# Side-chain replacements in a minibinder against an SRPBCC family protein

The target was an SRPBCC family protein from *Pediococcus argentinicus*.

Target sequence: MQKTLHFSKIINAPIDELFNRVADMKNYHEWLPNSNAFGGTKDIEPYPVQLGTKYLDYGPSGQRPGEVNFFVPNKKIGFNHSMDISQMGLNIKTDIQIDYTFEETNKGVKVSRTLIMTINSPISSYWGLPFVMGAFVKENFRLMGALKKFSEQ

Starting binder sequence: QFFLDVAQLMASAKTEAGLRKAIREAEAKMEQLRQKLRRVRAARARAEDAEDEDADDELSELEDEEEMLRMQLSVYEDMREEFKRMLRRLQ

Backbone model:
Amino acid sequence: MQKTLHFSKIINAPIDELFNRVADMKNYHEWLPNSNAFGGTKDIEPYPVQLGTKYLDYGPSGQRPGEVNFFVPNKKIGFNHSMDISQMGLNIKTDIQIDYTFEETNKGVKVSRTLIMTINSPISSYWGLPFVMGAFVKENFRLMGALKKFSEQ
Amino acid sequence: QFFLDVAQLMASAKTEAGLRKAIREAEAKMEQLRQKLRRVRAARARAEDAEDEDADDELSELEDEEEMLRMQLSVYEDMREEFKRMLRRLQ
């Protein structure tokens, strides 16, 4: 089963600044407050970030290896990783693709974030899915709101 | 309230009668969300046409609300289809 979340905001800032801020996961702490779900990114190689850069996201529940699988300067960057959710008898295996696109408009830069989640679990394990989807929406609001606020000063 | 409504539907979806009721309730929630989406999209269109600086803040809030409503609608759509599959297996 595949679920897609698509979000966009118009941000009044230079497109190269926005792209570089999203791409530079080493320095997310400069603009993105910590959350209960995400503590940081380490083992980023090669750096600076480019197509094929691998990294390790870490947080309270463990570590998640990832890779930059799309990289078109000032246009698109894509991140891919797997996430296993094992709580209270649930065993949900997911593949997460996060794509950012950047487009100049008359009102600023349209930054779009698309999260594509592929769920490889039986249907009977989906009872937690609404809560997972809600958490991803909240995390997106936090990230996109912080990006806009920091980039527009 | 969204999460409580979802939990309540899942709890009721265990018998043939419960599944039929859960499908009807999910469909009612979907229609309510579609109506809210229409209103939010109309308000968003007015804010885009206003061309003043106060409208930009309102537009940002309306965009966030639209995304939340789209997510909620998607969840109820999926639950409805799952309840229909479960109902077919009981028959």
């Amino acid at each position: 089963m595949q679920k897609t979340l698509h979000f966009s905001k118009i941000i009044n800032a230079p497109i190269d600044e926005l792209f570089n801020r999203v791409a530079d996961m080493k320095n997310y702490h400069e603009w993105l407050p910590n959350s209960n779900a995400f503590g940081g990114t380490k083992d980023i190689e090669p750096y600076p970030v480019q197509l094929g850069t691998k990294y390790l996201d870490y947080g309270p529940s463990g570590q998640r290896p990832g890779e930059v699988n799309f990289f078109v300067p000032n246009k698109k960057i894509g991140f891919n990783h797997s996430m296993d959710i094992s709580q209270m008898g649930l065993n949900i295996k997911t593949d997460i693709q996060i794509d950012y696109t950047f487009e100049e408009t008359n009102k600023g830069v349209k930054v779009s974030r698309t999260l594509i989640m592929t769920i490889n679990s039986p249907i009977s394990s989906y009872w937690g899915l609404p809560f997972v989807m809600g958490a991803f929406v909240k995390e997106n609001f936090r990230l996109m709101g912080a990006l806009k606020k920091f980039s527009e000063q | 309230q969204f999460f409580l409504d979802v939990a309540q539907l899942m709890a009721s979806a265990k018998t043939e009668a419960g599944l039929r009721k859960a499908i009807r309730e999910a469909e009612a929630k979907m229609e309510q969300l579609r109506q809210k989406l229409r209103r939010v999209r109309a308000a968003r269109a007015r804010a885009e046409d206003a061309e003043d600086e106060d409208a930009d803040d309102e537009l940002s809030e309306l965009e966030d609300e639209e995304e939340m409503l789209r997510m909620q609608l998607s969840v109820y759509e999926d639950m409805r289809e799952e309840f229909k599959r479960m109902l077919r297996r009981l028959q």

All structures, and all judgements of whether binding rose, fell or held, were computed rather than measured.

## Design 1: aspartate 56 to isoleucine

Asp56, in the binder's third helix, had no steady target contact. Its replacement with isoleucine was predicted to enhance affinity, and this became the working design. Ile56 grazed target Ile10, Lys107 and Lys148, while binder Ala50 gained a backbone hydrogen bond to Lys107 and binder Glu67 settled against target His6. A nonpolar side chain probably suited Ile10 and the lysines' hydrocarbon stems.

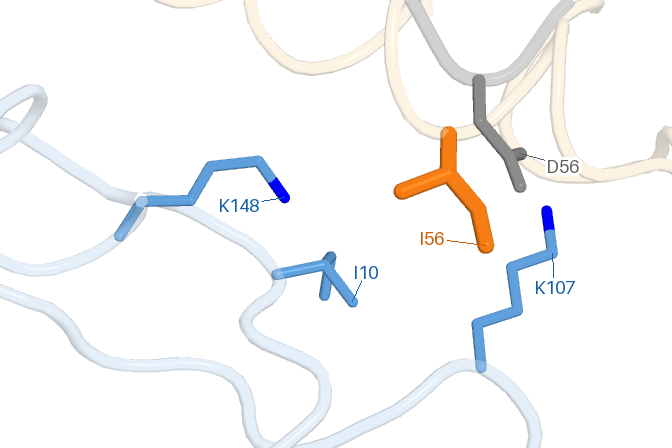
Aspartate 56 to isoleucine, with the old side chain gray, the new one orange and target Ile10, Lys107 and Lys148 blue. Only one of the repeated predictions is pictured each time, with dashes for its possible hydrogen bonds; the discussion ignores those that don't recur across predictions.

## Design 2: serine 60 to asparagine

One turn along, binder Ser60 hydrogen-bonded to target Lys9. With asparagine, the binder was predicted to bind better, and the replacement was kept. Asn60 lay against Lys9 and hydrogen-bonded to the backbone of target Ile10, suggesting that the longer amide could reach the strand's edge.

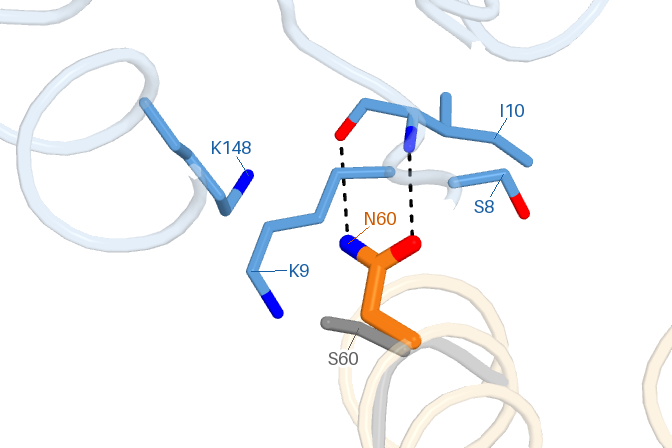
Serine 60 to asparagine, beside target Ser8, Lys9, Ile10 and Lys148.

## Design 3: phenylalanine 3 to tyrosine

Phe3, in the binder's first helix, rested on target Phe131 and Gly134. For the tyrosine variant, computed affinity stayed level, and phenylalanine was retained. Tyr3 made the same contacts, so the hydroxyl apparently added little.

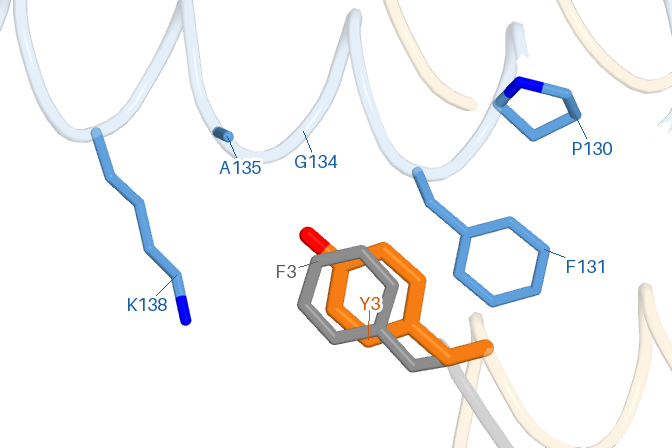
Phenylalanine 3 to tyrosine, near target Pro130, Phe131 and Gly134.

## Design 4: valine 6 to tyrosine

Binder Val6 sat against target Pro130. Tyrosine weakened predicted binding and was discarded. It touched target Trp127, Pro130 and Phe131 and hydrogen-bonded to the Trp127 backbone, and binder Phe2 reached Pro130. However, binder Phe3 lost Gly134 and Met10 lost Pro130, so the large ring probably displaced its neighbours.

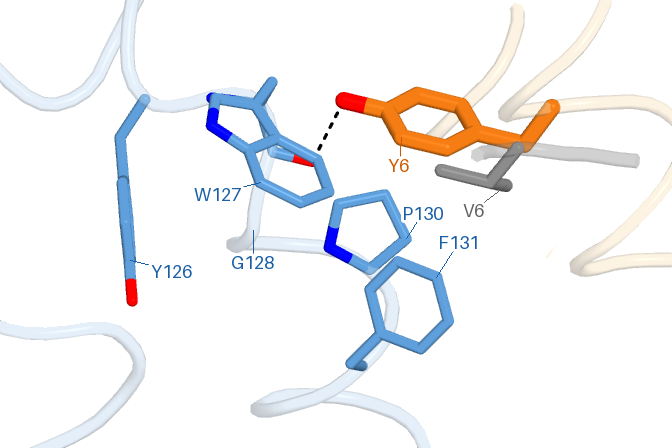
Valine 6 to tyrosine, near target Trp127, Pro130 and Phe131.

## Design 5: glutamate 82 to phenylalanine

Glu82, late in the binder's third helix, only brushed target Ile123. The phenylalanine variant was no different from the working design in predicted binding and was not kept. Its ring packed against target Ile123 and Tyr126, contacts that brought no evident benefit.

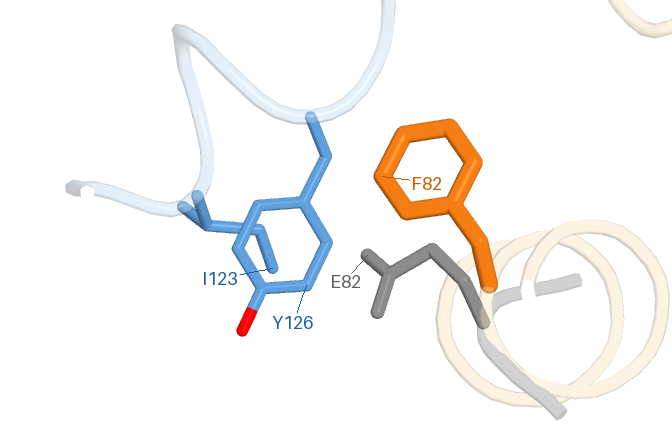
Glutamate 82 to phenylalanine, beside target Ile123 and Tyr126.

## Design 6: serine 74 to histidine

Binder Ser74 hydrogen-bonded to target Lys3. The histidine variant was modelled to bind about as tightly as the working design, and serine stayed. His74 had no lasting contact, implying that the lost bond mattered little.

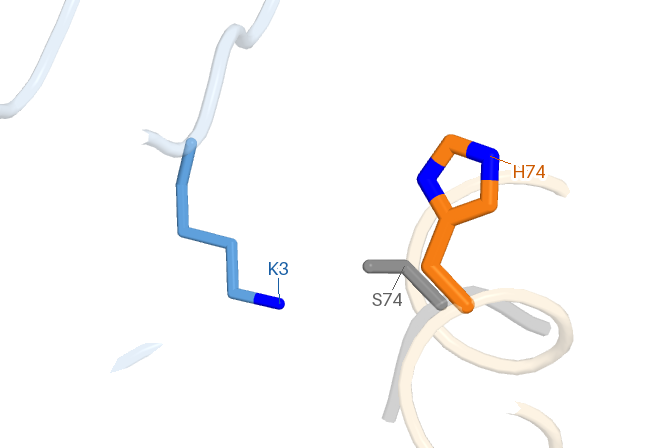
Serine 74 to histidine, beside target Lys3.

## Design 7: asparagine 60 to aspartate

Binder Asn60 contacted target Lys9 and the Ile10 backbone. Aspartate was computed to reduce affinity and was rejected. Asp60 preserved both contacts and added a salt bridge to target Lys148, so contacts alone did not explain the decline. Stripping water from a charged group may have cost more than the bridge returned.

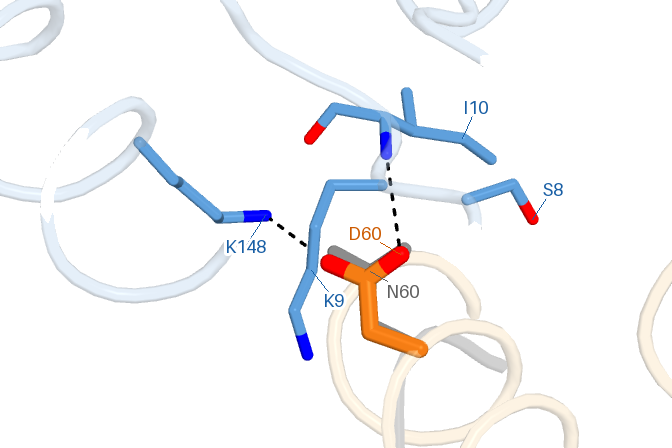
Asparagine 60 to aspartate, beside target Lys9, Ile10 and Lys148.

## Design 8: glutamate 67 to tryptophan

Binder Glu67 lay along target Leu5, His6 and Phe7 and hydrogen-bonded to the His6 backbone. With tryptophan, the binder was predicted to bind far worse, and glutamate remained. Trp67 touched only His6 and lacked the hydrogen bond; the indole was probably too bulky to sit against this strand.

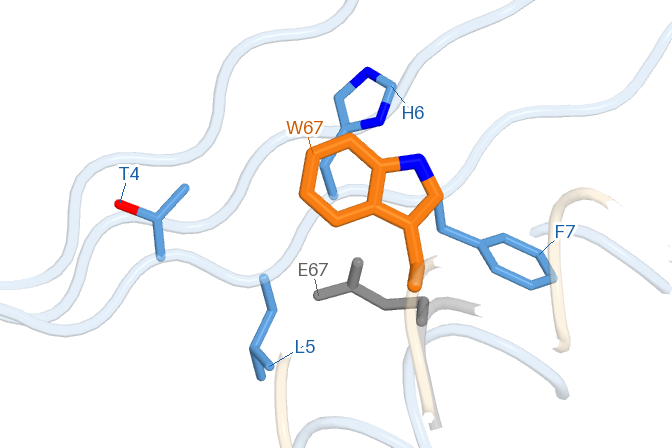
Glutamate 67 to tryptophan, beside target Leu5, His6 and Phe7.

## Design 9: arginine 70 to tyrosine and arginine 85 to valine

Binder Arg70 and Arg85 made glancing contact with target Thr4 and Ile123, respectively. Predicted affinity fell for the double variant, which was dropped. Neither new residue touched the target steadily. Such small contact changes offered little explanation, and neither replacement could be singled out.

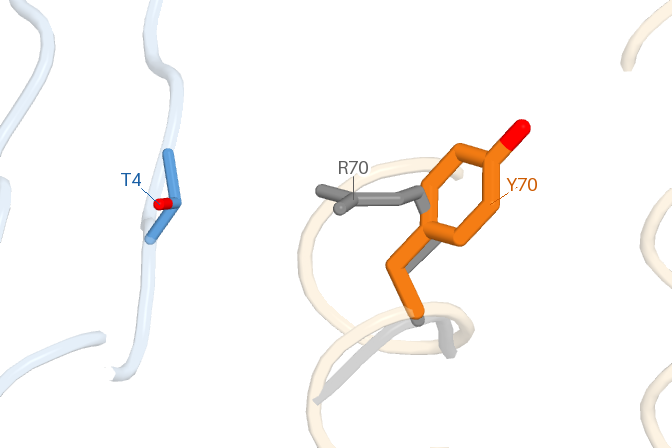
Arginine 70 to tyrosine, near target Thr4.

## Design 10: isoleucine 56 to valine and glutamate 63 to histidine

Binder Ile56 by now packed against target Ile10 and Lys107, and Glu63 hydrogen-bonded to target Ser8. Computed binding was essentially unchanged by the pair, which was not adopted. Val56 and His63 reproduced those contacts, suggesting tolerance for a smaller branched residue at 56 and another polar one at 63.

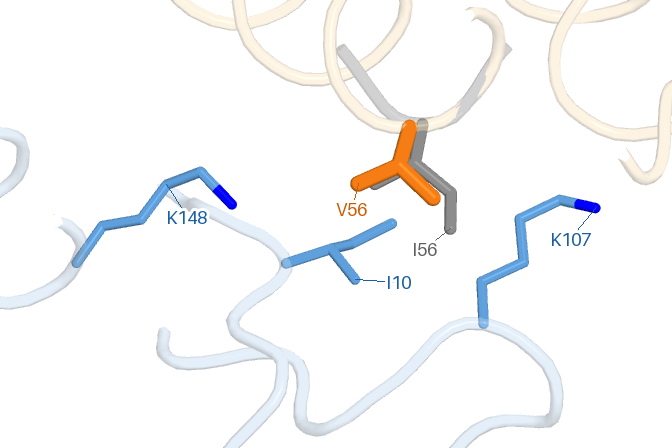
Isoleucine 56 to valine, beside target Ile10, Lys107 and Lys148.

## Design 11: phenylalanine 3 to tyrosine and aspartate 64 to isoleucine

Binder Phe3 rested on target Phe131 and Gly134, while Asp64 formed a salt bridge with target Lys9 and touched Phe141. This variant was predicted to be a far weaker binder than the working design and was discarded. The pose shifted: Tyr3 met target Trp127 and Phe131, and Ile64 met Val137 and Phe141. Binder Phe2 gained Pro130, but Val6 lost it and Met10 lost both Pro130 and Trp127. Because Tyr3 alone had been neutral, the replacement at 64, which removed the salt bridge, was the likelier cause.

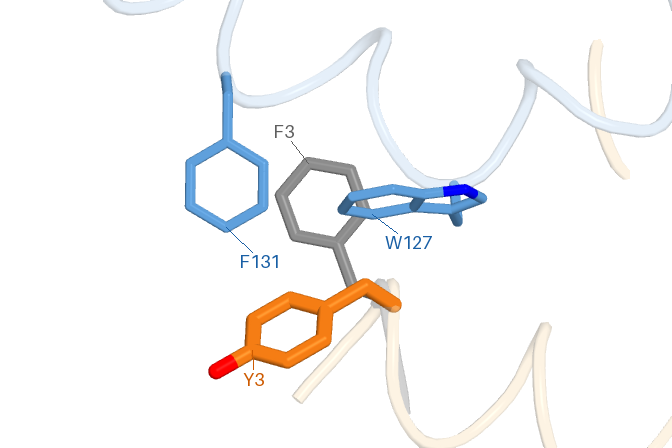
Phenylalanine 3 to tyrosine, near target Trp127 and Phe131, with the old binder laid onto the new pose.

## Design 12: glutamate 67 to leucine and glutamate 82 to aspartate

Binder Glu67 contacted target Leu5, His6 and Phe7, including the His6 backbone, and Glu82 skimmed Ile123. The modelled complex bound less tightly than the working design, so neither replacement was kept. Leu67 packed against target Leu5, Phe7, Val137 and Phe141, and Asp82 grazed Tyr126. Binder Glu63 and Asp64 gained Phe7, and Glu63 moved its hydrogen bond to the backbone of target Ser8. Losing the His6 backbone bond, as with tryptophan, may have outweighed the added packing, although Asp82 could have contributed.

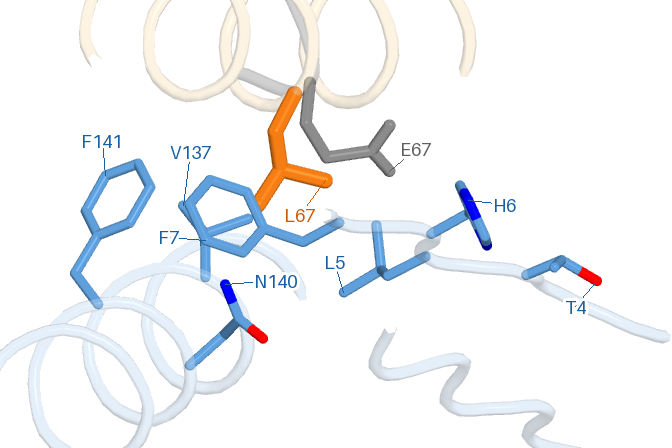
Glutamate 67 to leucine, near target Leu5, His6, Phe7, Val137 and Phe141.

## Design 13: alanine 47 to glutamine and aspartate 78 to glutamate

Ala47, in the binder's second helix, lightly touched target Lys107. Binder Asp78 formed a salt bridge with target Lys3 and both packed against and hydrogen-bonded to Tyr126. The pair was predicted to lower affinity and was set aside. Gln47 had no steady contact, and Glu78 kept Lys3 but exchanged Tyr126 for Leu129. Binder Asp57 gained a salt bridge to target Lys148, while Ala50 lost its bond to Lys107. Either lost hydrogen bond might have been responsible.

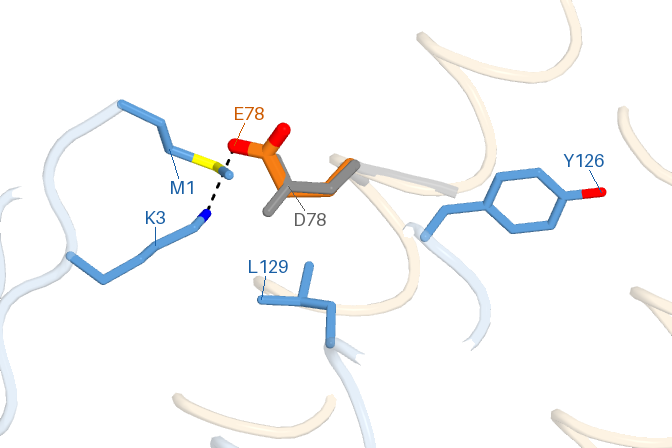
Aspartate 78 to glutamate, near target Lys3, Tyr126 and Leu129.

## Design 14: glutamate 51 to aspartate

Glu51, in a binder loop, scarcely reached target Lys107. With aspartate, the binder was expected to bind about as well as before, and glutamate stayed. Asp51 offered the same charge and the same faint contact, which probably accounted for the tie.

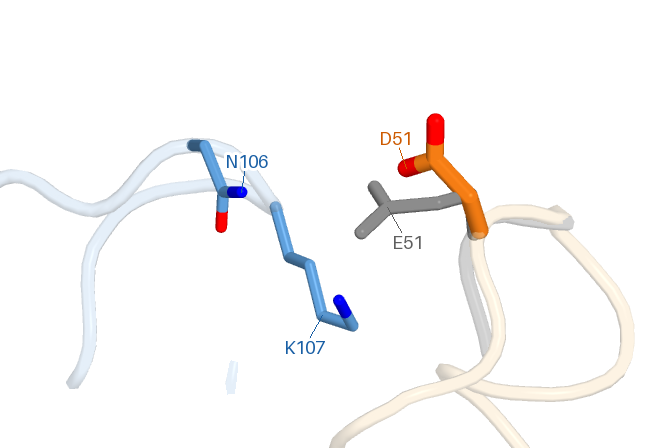
Glutamate 51 to aspartate, near target Asn106 and Lys107.

## Design 15: glutamate 67 to serine and valine 75 to serine

Binder Glu67 ran along target Leu5 to Phe7, bonded to the His6 backbone, and Val75 rested on target Pro130. Predicted affinity rose, and this variant became the working design. Ser67 preserved the backbone bond and touched target Phe7 and Phe141, while Ser75 stayed on Pro130. Binder Phe2 and Met79 also reached Pro130, and Asn60 packed against target Ile10. Smaller side chains may have let the binder seat more closely, but neither replacement was tested alone.

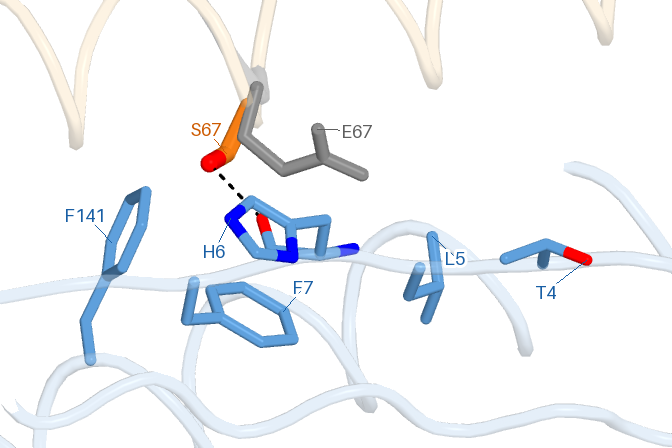
Glutamate 67 to serine, beside target His6, Phe7 and Phe141.

## Design 16: phenylalanine 3 to tyrosine

In the new working design, binder Phe3 still lay on target Phe131 and Gly134. Tyrosine left computed binding about the same and was not adopted. It kept both contacts, and the loss of packing by binder Asn60 on Ile10 and Met79 on Pro130 apparently cost little.

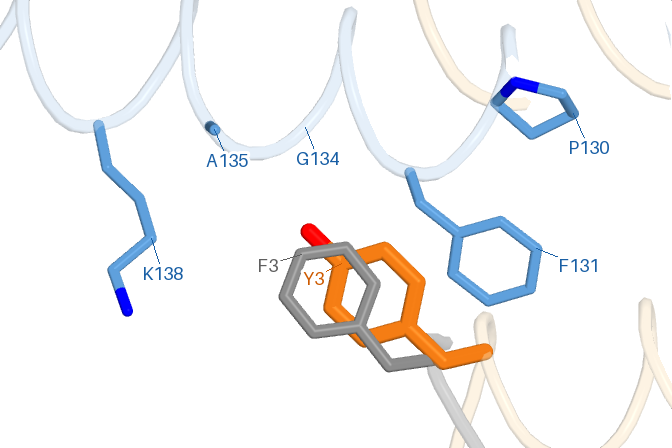
Phenylalanine 3 to tyrosine, near target Pro130, Phe131 and Gly134.

## Design 17: phenylalanine 83 to leucine

Binder Phe83, in the third helix, made no persistent target contact. The leucine variant matched the working design in predicted binding and was not kept. Leu83 likewise stayed clear of the target, the likely reason for the lack of effect.

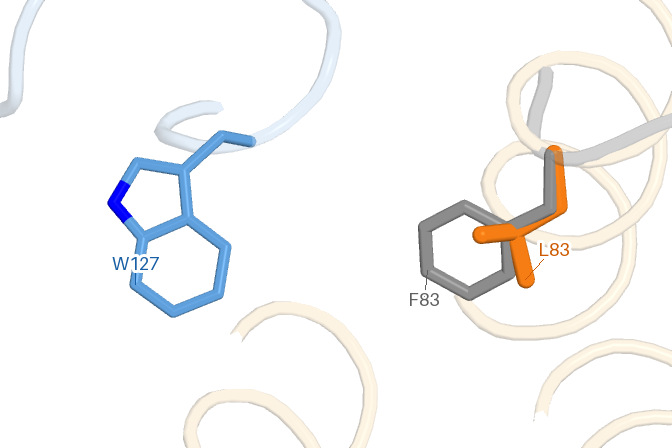
Phenylalanine 83 to leucine, with target Trp127.

## Final design and target preferences

Design 15 was the best overall. It carried Ile56, Asn60, Ser67 and Ser75 and was predicted to bind far better than the starting binder, with a confidently modelled interface.

Final binder sequence: QFFLDVAQLMASAKTEAGLRKAIREAEAKMEQLRQKLRRVRAARARAEDAEDEDAIDELNELEDEESMLRMQLSSYEDMREEFKRMLRRLQ

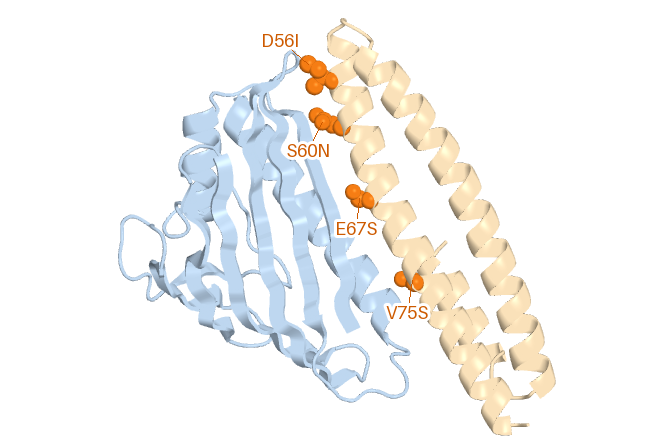
The final complex, with the target pale blue, the binder pale orange and side chains that differ from the start as orange spheres.

Along the target's first strand, the predictions favored a branched nonpolar residue at binder position 56, facing Ile10 and Lys107, and side chains that hydrogen-bond to the target backbone: neutral asparagine at 60 and serine at 67, the latter paired with serine at 75. They also supported keeping Asp64 against target Lys9 and, less certainly, Asp78 against Lys3.

The target's helical surface from Pro130 to Phe141, with neighbouring Trp127, was covered mainly by hydrophobic binder residues: Phe2, Phe3, Val6, Met10, Met68, Met71 and Met79. Either phenylalanine or tyrosine served at 3, while valine was preferred to tyrosine at 6.

The predictions argued against bulky aromatics at 6 and 67, a negative charge at 60 and, from paired replacements, aliphatic residues at 64 and 67. Single replacements at 51, 74, 82 and 83 changed little, and added contacts did not by themselves mean tighter predicted binding.